The target is a bacterial SMI1/KNR4 family protein.

Target sequence: MDTQLIKQITEMLNKLPNSICRINNSIDEGWIAAGESEFNLKLPEYYRWFIKNYDSITLWGELIKTVFPPEYRDDADQDIFYTYNWNINYNKDNHDKLFFLEVNDIGFFYFKVINNKANEEVYCFDLSTGNHDLYAENFLDFLKIEIPKIYSNYL

Starting minibinder sequence: SILDRLEAVLGPGGVKAQNGYVQIRWYDPVRRKRRSVLFPSDDAEAVEFLAENFADSFSPEALALIRRYRDRLRQ

Backbone model:
Amino acid sequence: MDTQLIKQITEMLNKLPNSICRINNSIDEGWIAAGESEFNLKLPEYYRWFIKNYDSITLWGELIKTVFPPEYRDDADQDIFYTYNWNINYNKDNHDKLFFLEVNDIGFFYFKVINNKANEEVYCFDLSTGNHDLYAENFLDFLKIEIPKIYSNYL
Amino acid sequence: SILDRLEAVLGPGGVKAQNGYVQIRWYDPVRRKRRSVLFPSDDAEAVEFLAENFADSFSPEALALIRRYRDRLRQ
């Protein structure tokens, strides 16, 4: 992973109040491992880094999805594996997409899943145009784009 | 208990508290979707995060109970 990008994002996140983004080192890696094993899927490294070091962050009034313990994953829209399972079973046009943020009435952001691995690149689906576009090279670049748009007053 | 009262306000299944975690489920009328969040049962700052980011999606009674629970944990 790019240590300069991690440093830049860490400095940016540390400027935000805890009510927006909080450092949290208590996430159980076993929850991630259980989901990756159940779905034979590897999460993107930068996204995994973020959810292991922080609570979620609210962007545009929506929470970035995270990982719950398996016993809480049923009907849990904030669990990224529940959302992926929904796509496989009930939203088949998106079976190859791992959604991590849905922005009400605007669109959603996702990782492409290829060969049991979620790629690092972030794509955006725009509801108004129906277009899918490459948005960012990875999850931390995505945050570097979005946080200044929403929270410039803290930076 | 505060959590029992919160479940009464949110509806059946709106609070699940087991194994050291609390799950809150509710309908968010602002965003027009059902929500689920999870936090350790002793983590007042996680409760604060929920209250601050979703204050507009809860009834005044539910929000007051969420904040009372946070305050209980901080004691």
């Amino acid at each position: 992973m790019d240590t300069q990008l991690i440093k830049q994002i860490t400095e940016m996140l540390n400027k935000l109040p805890n009510s927006i983004c909080r450092i949290n080192n208590s996430i159980d890696e076993g929850w991630i491992a259980a989901g990756e094993s159940e779905f034979n899927l590897k999460l993107p490294e930068y996204y995994r880094w973020f959810i292991k070091n922080y609570d979620s962050i609210t962007l545009w009034g929506e929470l970035i999805k995270t990982v719950f313990p398996p016993e809480y994953r049923d009907d849990a829209d904030q669990d990224i594996f529940y959302t992926y399972n929904w796509n496989i079973n009930y939203n088949k046009d998106n079976h190859d997409k791992l959604f991590f943020l849905e922005v009400n009435d605007i669109g959603f952001f996702y990782f492409k899943v290829i060969n049991n691995k979620a790629n690092e690149e972030v794509y955006c689906f725009d509801l108004s145009t129906g277009n899918h576009d490459l948005y960012a090279e990875n999850f931390l670049d995505f945050l570097k784009i979005e946080i200044p748009k929403i929270y410039s007053n803290y930076l | 208990s505060i959590l029992d009262r919160l479940e009464a306000v949110l509806g059946p299944g709106g609070v699940k508290a087991q194994n050291g975690y609390v799950q809150i489920r509710w309908y968010d009328p602002v965003r027009r979707k059902r929500r689920s969040v999870l936090f350790p049962s002793d983590d007042a700052e996680a409760v604060e995060f929920l209250a601050e980011n979703f204050a507009d999606s809860f009834s005044p009674e539910a929000l007051a109970l969420i904040r009372r629970y946070r305050d209980r944990l901080r004691q």

Every structure and every gain or loss in binding described here is a computational prediction, unconfirmed by measurement.

The first mutant carries Arg31Phe, in a binder loop where the arginine hydrogen-bonds to the backbone of target Gly61. It should bind the target less avidly than the starting design. No reliable pose emerges, possibly because a phenyl ring cannot donate the hydrogen bond that holds this loop. The starting design stays.

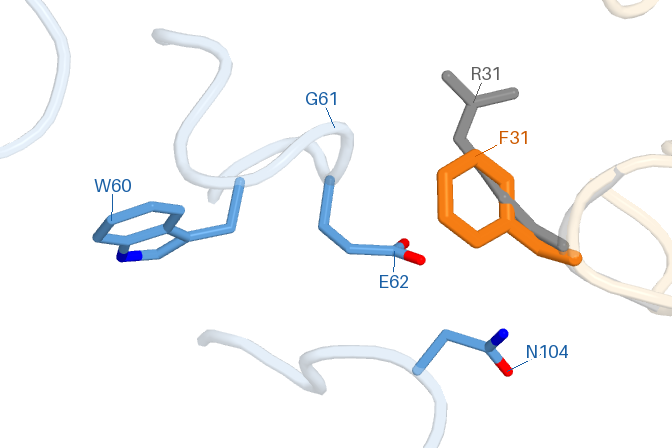
Arg31Phe overlaid on the earlier pose near target Trp60, Gly61, Glu62 and Asn104, with the old side chain gray, the new one orange and target residues blue. These views use one predicted model apiece and draw its polar contacts as dashes; the discussion ignores those that don't recur across predictions.

The next mutant combines Lys16Met and Asn53Leu. Lys16, on the binder's first strand, hydrogen-bonds to the backbone of target Glu71 and rests on Tyr72. Asn53, on its second helix, hydrogen-bonds to target Thr58 and the Ser19 backbone. Predicted affinity for the target: worsened. The placement is again uncertain. Both changes remove hydrogen-bonding groups, so either could be responsible, and neither is kept.

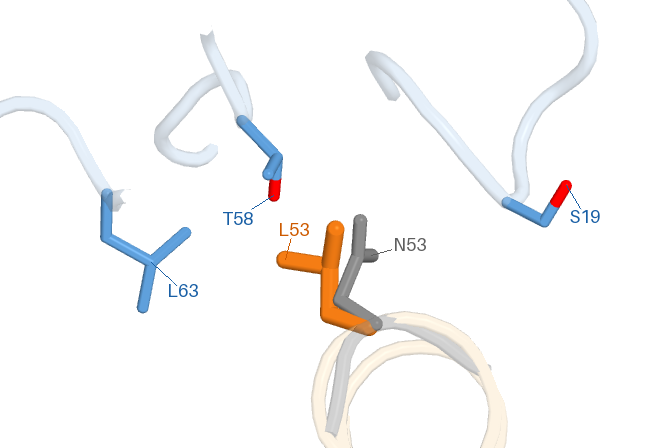
Asn53Leu overlaid on the earlier pose near target Ser19, Thr58 and Leu63.

Phe54Gln replaces a ring on the second helix that lies against target Leu63. Regarding the target, this variant is predicted to be a better binder than the starting design, and it becomes the best design so far. Gln54 still touches Leu63, while binder Arg35 loses its salt bridge to target Glu62. The contacts do not explain the gain, though a slimmer, polar side chain may sit more comfortably here.

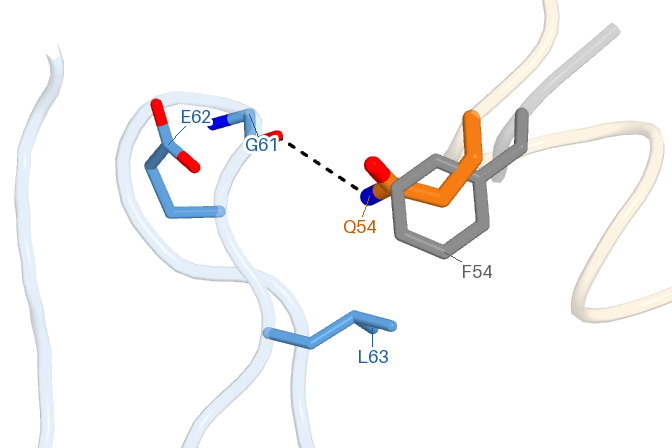
Phe54Gln beside target Gly61, Glu62 and Leu63.

Asn53Gln lengthens the binder amide that hydrogen-bonds to the target's Ser19 backbone and both bonds to and rests on Thr58. Put simply, the change is expected to make this binder stick less tightly. Gln53 keeps those interactions and adds packing against Ser19, so no lost contact accounts for the result. The extra methylene may be awkward to fit in these surroundings. Asn53 stays for now.

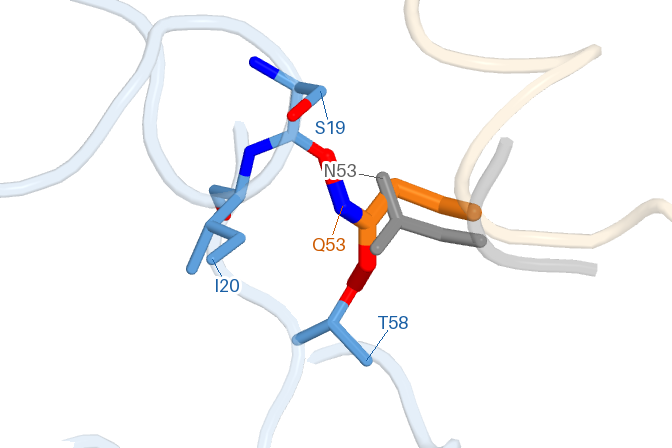
Asn53Gln beside target Ser19, Ile20 and Thr58.

The next mutant pairs Phe49Ala with Asn53Gln. Phe49, one helical turn from Asn53, covers target Ser19, Ile20, Arg22 and Leu63, while Asn53 engages Ser19 and Thr58. Compared with the best design so far, the pair is predicted to enhance affinity, and both changes are carried forward. Ala49 touches only Ser19, and Gln53 rests on that serine and hydrogen-bonds to it. Binder Glu52 also gains a hydrogen bond to Ser19, and Arg35 gains one to the target's Gly61 backbone, while binder Arg31 and Gln54 lose packing on Glu62 and Leu63, respectively. Since Asn53Gln alone is unfavorable, removing the ring probably lets the helix settle in a way that accommodates glutamine. Phe49Ala is not tested by itself.

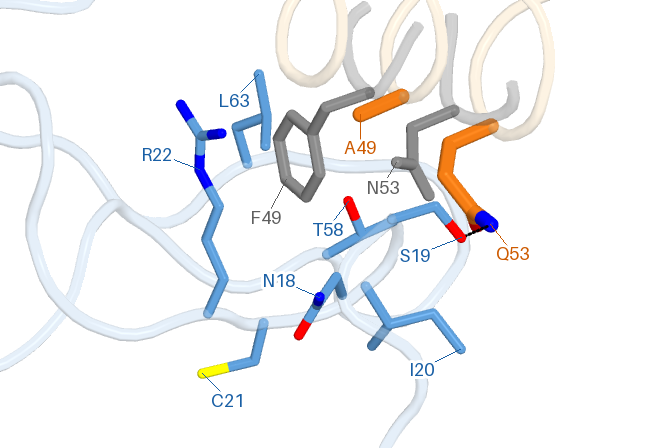
Phe49Ala and Asn53Gln beside the target stretch from Asn18 to Arg22, with Thr58 and Leu63.

Arg31Leu returns to the binder loop. In the best design so far, Arg31 hydrogen-bonds to the target's Gly61 backbone, lies against Gly61 and Asn104, and forms a salt bridge with Glu62. The mutant should bind the target much less avidly. As with phenylalanine, the complex cannot be placed with confidence. Both hydrophobic replacements lack arginine's charge and hydrogen-bond donors, suggesting that packing alone is not enough here. Arg31 is retained.

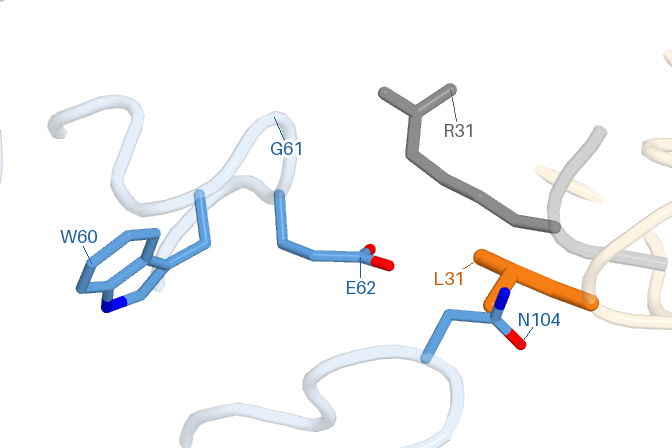
Arg31Leu overlaid on the earlier pose near target Trp60, Gly61, Glu62 and Asn104.

Logged Gln53Glu, which turns the binder amide that touches and hydrogen-bonds to target Ser19 into a carboxylate. Predicted affinity: greatly worsened. There is no dependable pose to inspect. The two side chains have almost the same shape, so the likely cause is the lost donor or the cost of bringing a negative charge into the interface with an acidic target. Gln53 stays.

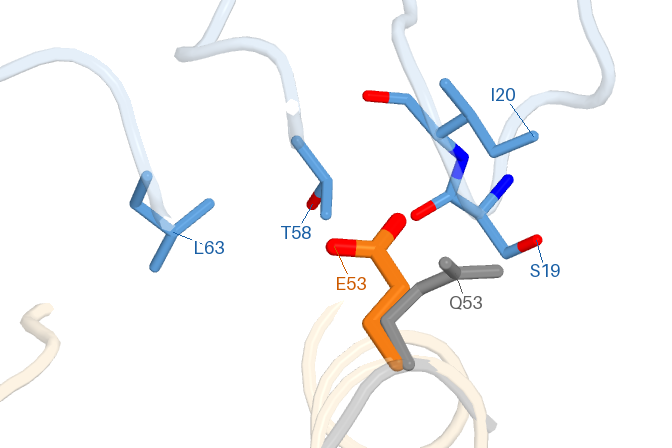
Gln53Glu overlaid on the earlier pose near target Ser19, Ile20, Thr58 and Leu63.

Arg32Glu reverses the charge of a residue on the binder's third strand that forms a salt bridge with target Asp105. This variant is predicted to be a far worse binder than the best design so far. The binder adopts a different pose, in which Glu32 has no consistent partner on the target. An attraction to Asp105 has probably become a repulsion, and the change is dropped.

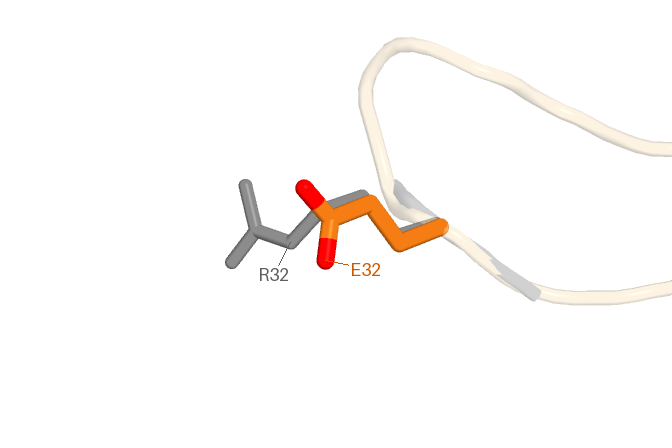
Arg32Glu, with the earlier binder overlaid on the mutant's pose and no target residue near enough to draw.

Val30Ser and Arg34Tyr come together. Binder Val30, in the loop, only grazes target Asn104, and Arg34, on the third strand, only grazes Asp77. Put simply, the pair should make this binder stick much less tightly. The new residues remain just as peripheral. Binder Arg31 trades packing on target Gly61 for Glu62, Arg35 regains its salt bridge to Glu62, and Gln53 reaches Ile20. These shifts do not explain so large a drop. Losing positive charge or disturbing the loop could matter, but the changes cannot be separated, and both are discarded.

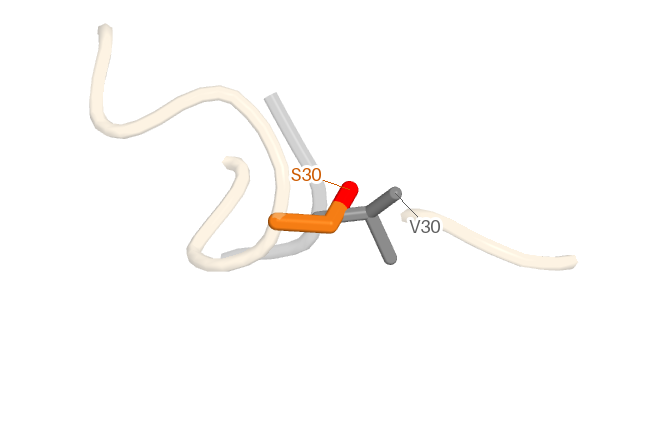
Val30Ser, with no target residue near enough to draw.

Leu38Asn alters a third-strand residue nestled against target Phe68, Pro69 and Tyr72. Compared with the best design so far, it is predicted to reduce affinity sharply. Asn38 still meets Phe68 and Pro69 but no longer Tyr72. Farther away, binder Lys16 and Arg35 lose their hydrogen bonds to the target backbone at Glu71 and Gly61, and Lys33 loses its salt bridge to Glu102. A polar amide probably suits this nonpolar patch poorly, loosening the rest of the interface. Leu38 stays.

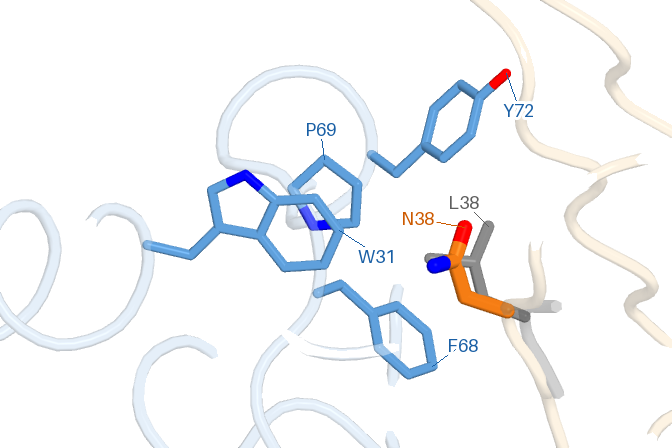
Leu38Asn beside target Trp31, Phe68, Pro69 and Tyr72.

Gln23Met changes a residue on the binder's second strand that rests on target Tyr72. The mutant should bind the target more avidly, and it becomes the best design so far. Met23 keeps the Tyr72 contact and also reaches Phe68. A flexible, nonpolar side chain plausibly fits against these rings better than an amide, the same preference seen at binder position 38.

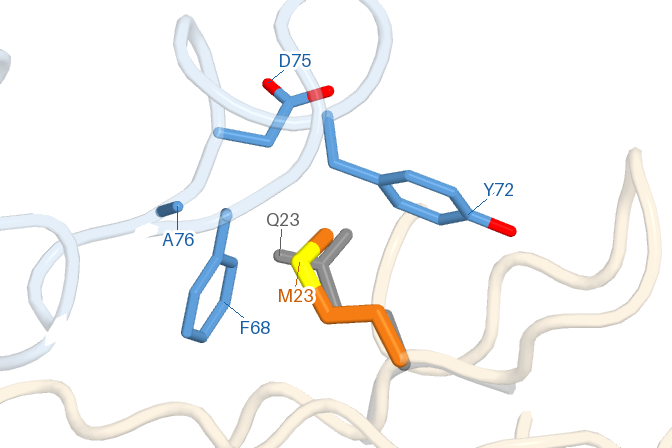
Gln23Met beside target Phe68, Tyr72, Asp75 and Ala76.

Logged Tyr21Phe, also on the second strand. Binder Tyr21 lies against target Trp31 and Tyr72 and hydrogen-bonds to Tyr72 through its own backbone. Predicted affinity: worsened. Phe21 preserves all of this, and binder Gln53 gains contact with target Ile20, so the contacts offer no clear cause. The hydroxyl may be useful near the target's Ser26, and tyrosine is kept.

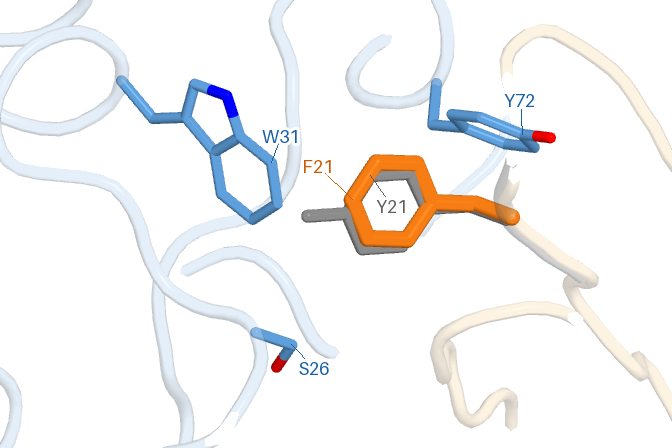
Tyr21Phe beside target Ser26, Trp31 and Tyr72.

The next mutant combines Gln18Phe and Gln54Leu. Gln18, on the binder's first strand, touches target Tyr72 and hydrogen-bonds to it through the binder backbone. Gln54 now only brushes target Thr58, Gly61 and Leu63. The variant is predicted to be a much worse binder than the best design so far. Phe18 keeps the old contacts and adds Glu71, while Leu54 and Gln53 settle against Leu63 and Gln53 bonds to the Ile20 backbone. However, binder Lys33 and Arg35 lose hydrogen bonds to the target backbone at Glu102 and Gly61, and binder Pro40 leaves Ser26. The added packing may pull the binder out of register, though neither change can be singled out. Both are dropped.

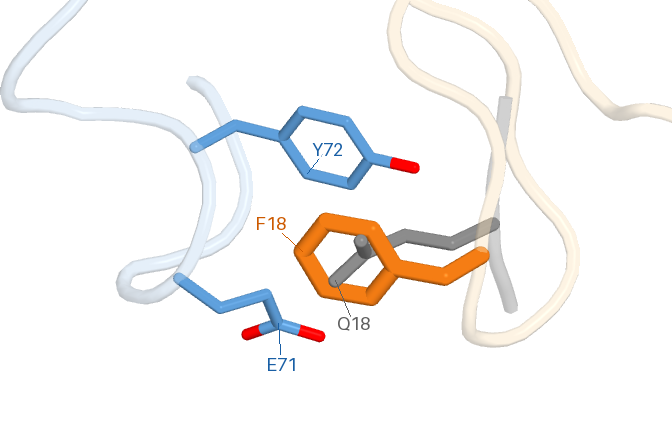
Gln18Phe beside target Glu71 and Tyr72.

Gln18Leu changes only the first of those positions, with its packing and backbone hydrogen bond to target Tyr72. Put simply, it is expected to make this binder stick far less tightly. Leu18 keeps both interactions, leaving the loss unexplained by contacts. Together with the previous mutant, it suggests that this position beside the target's Glu71 prefers a polar side chain. Gln18 stays.

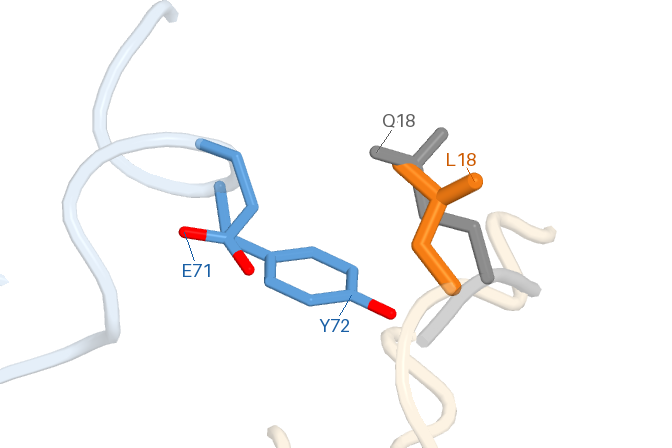
Gln18Leu beside target Glu71 and Tyr72.

Glu45Ala trims a residue on the binder's second helix that makes only glancing contact with target Arg22. Compared with the best design so far, it is predicted to reduce affinity. Ala45 has no steady contact with the target. Binder Tyr21 gains packing on target Ser26 and a hydrogen bond to its backbone, while Gln18 loses its packing on Tyr72. The glutamate may attract Arg22 even without a close salt bridge, and it is retained.

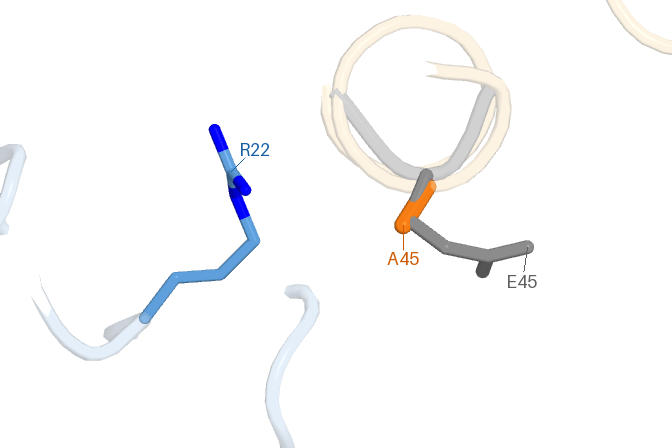
Glu45Ala near target Arg22.

Tyr21His is paired with Arg35Ile. Binder Tyr21 rests on target Trp31 and Tyr72, with its backbone bonded to Tyr72, and Arg35, on the third strand, hydrogen-bonds to the target's Gly61 backbone. The mutant should bind the target much less avidly than the best design so far. His21 keeps the tyrosine's contacts, but Ile35 gives up the hydrogen bond and merely skims Leu63, Asp77 and Gln78. Binder Ser36 gains contact with target Phe68. The helix also rearranges: Ala49 leaves target Ser19, Glu52 loses its bond there, and Gln53 bonds instead to the Ser19 backbone and Thr58. The smaller ring, the lost arginine or both could be responsible, and neither change is kept.

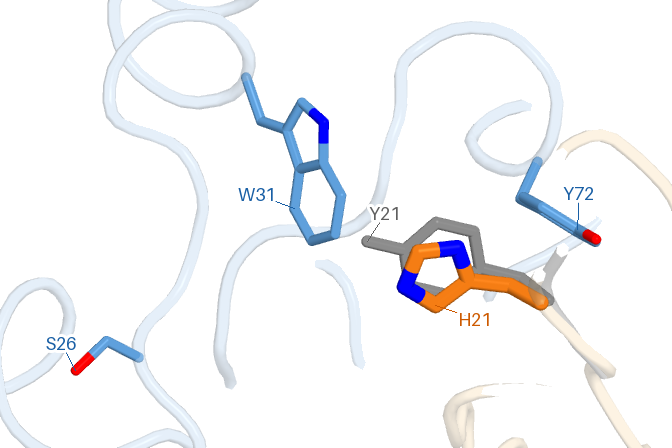
Tyr21His beside target Ser26, Trp31 and Tyr72.

The best design overall is the Gln23Met mutant, which also carries Phe49Ala, Asn53Gln and Phe54Gln. It is predicted to bind far better than the starting design, with a confidently modelled interface.

Final sequence: SILDRLEAVLGPGGVKAQNGYVMIRWYDPVRRKRRSVLFPSDDAEAVEALAEQQADSFSPEALALIRRYRDRLRQ

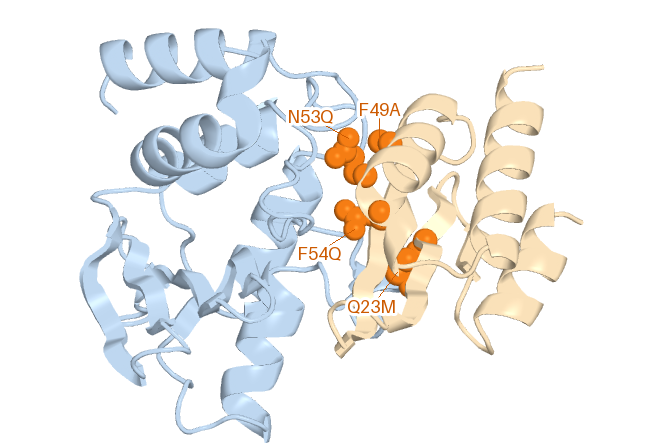
The final complex, with the target pale blue, the binder pale orange and the side chains that differ from the start shown as orange spheres.

The predictions favor a binder that covers the target's Trp31, Phe68, Pro69 and Tyr72 patch with nonpolar and aromatic side chains: Leu38, Met23 and Tyr21, the last with its hydroxyl intact. Binder Lys16 and Gln18 line the edge of this patch at target Glu71 and Tyr72, where position 18 does best as a polar residue.

Toward the target's Gly61 backbone and its acidic Glu62, Glu102 and Asp105, the predictions favor positive side chains that donate hydrogen bonds. Binder Arg31 and Arg32 have the clearest support, while Lys33 and Arg35 contribute modelled contacts but are not tested alone. Around target Ser19 and Leu63, the favored helix has a small Ala49 together with neutral, polar Gln53 and Gln54, and it keeps Glu45 near target Arg22, which binder Asp43 also engages.

The changes to avoid, by these predictions, are hydrophobic residues at binder positions 18 and 31, glutamate at 32 or 53, a polar residue such as asparagine at 38, and Gln53 while the bulky Phe49 remains.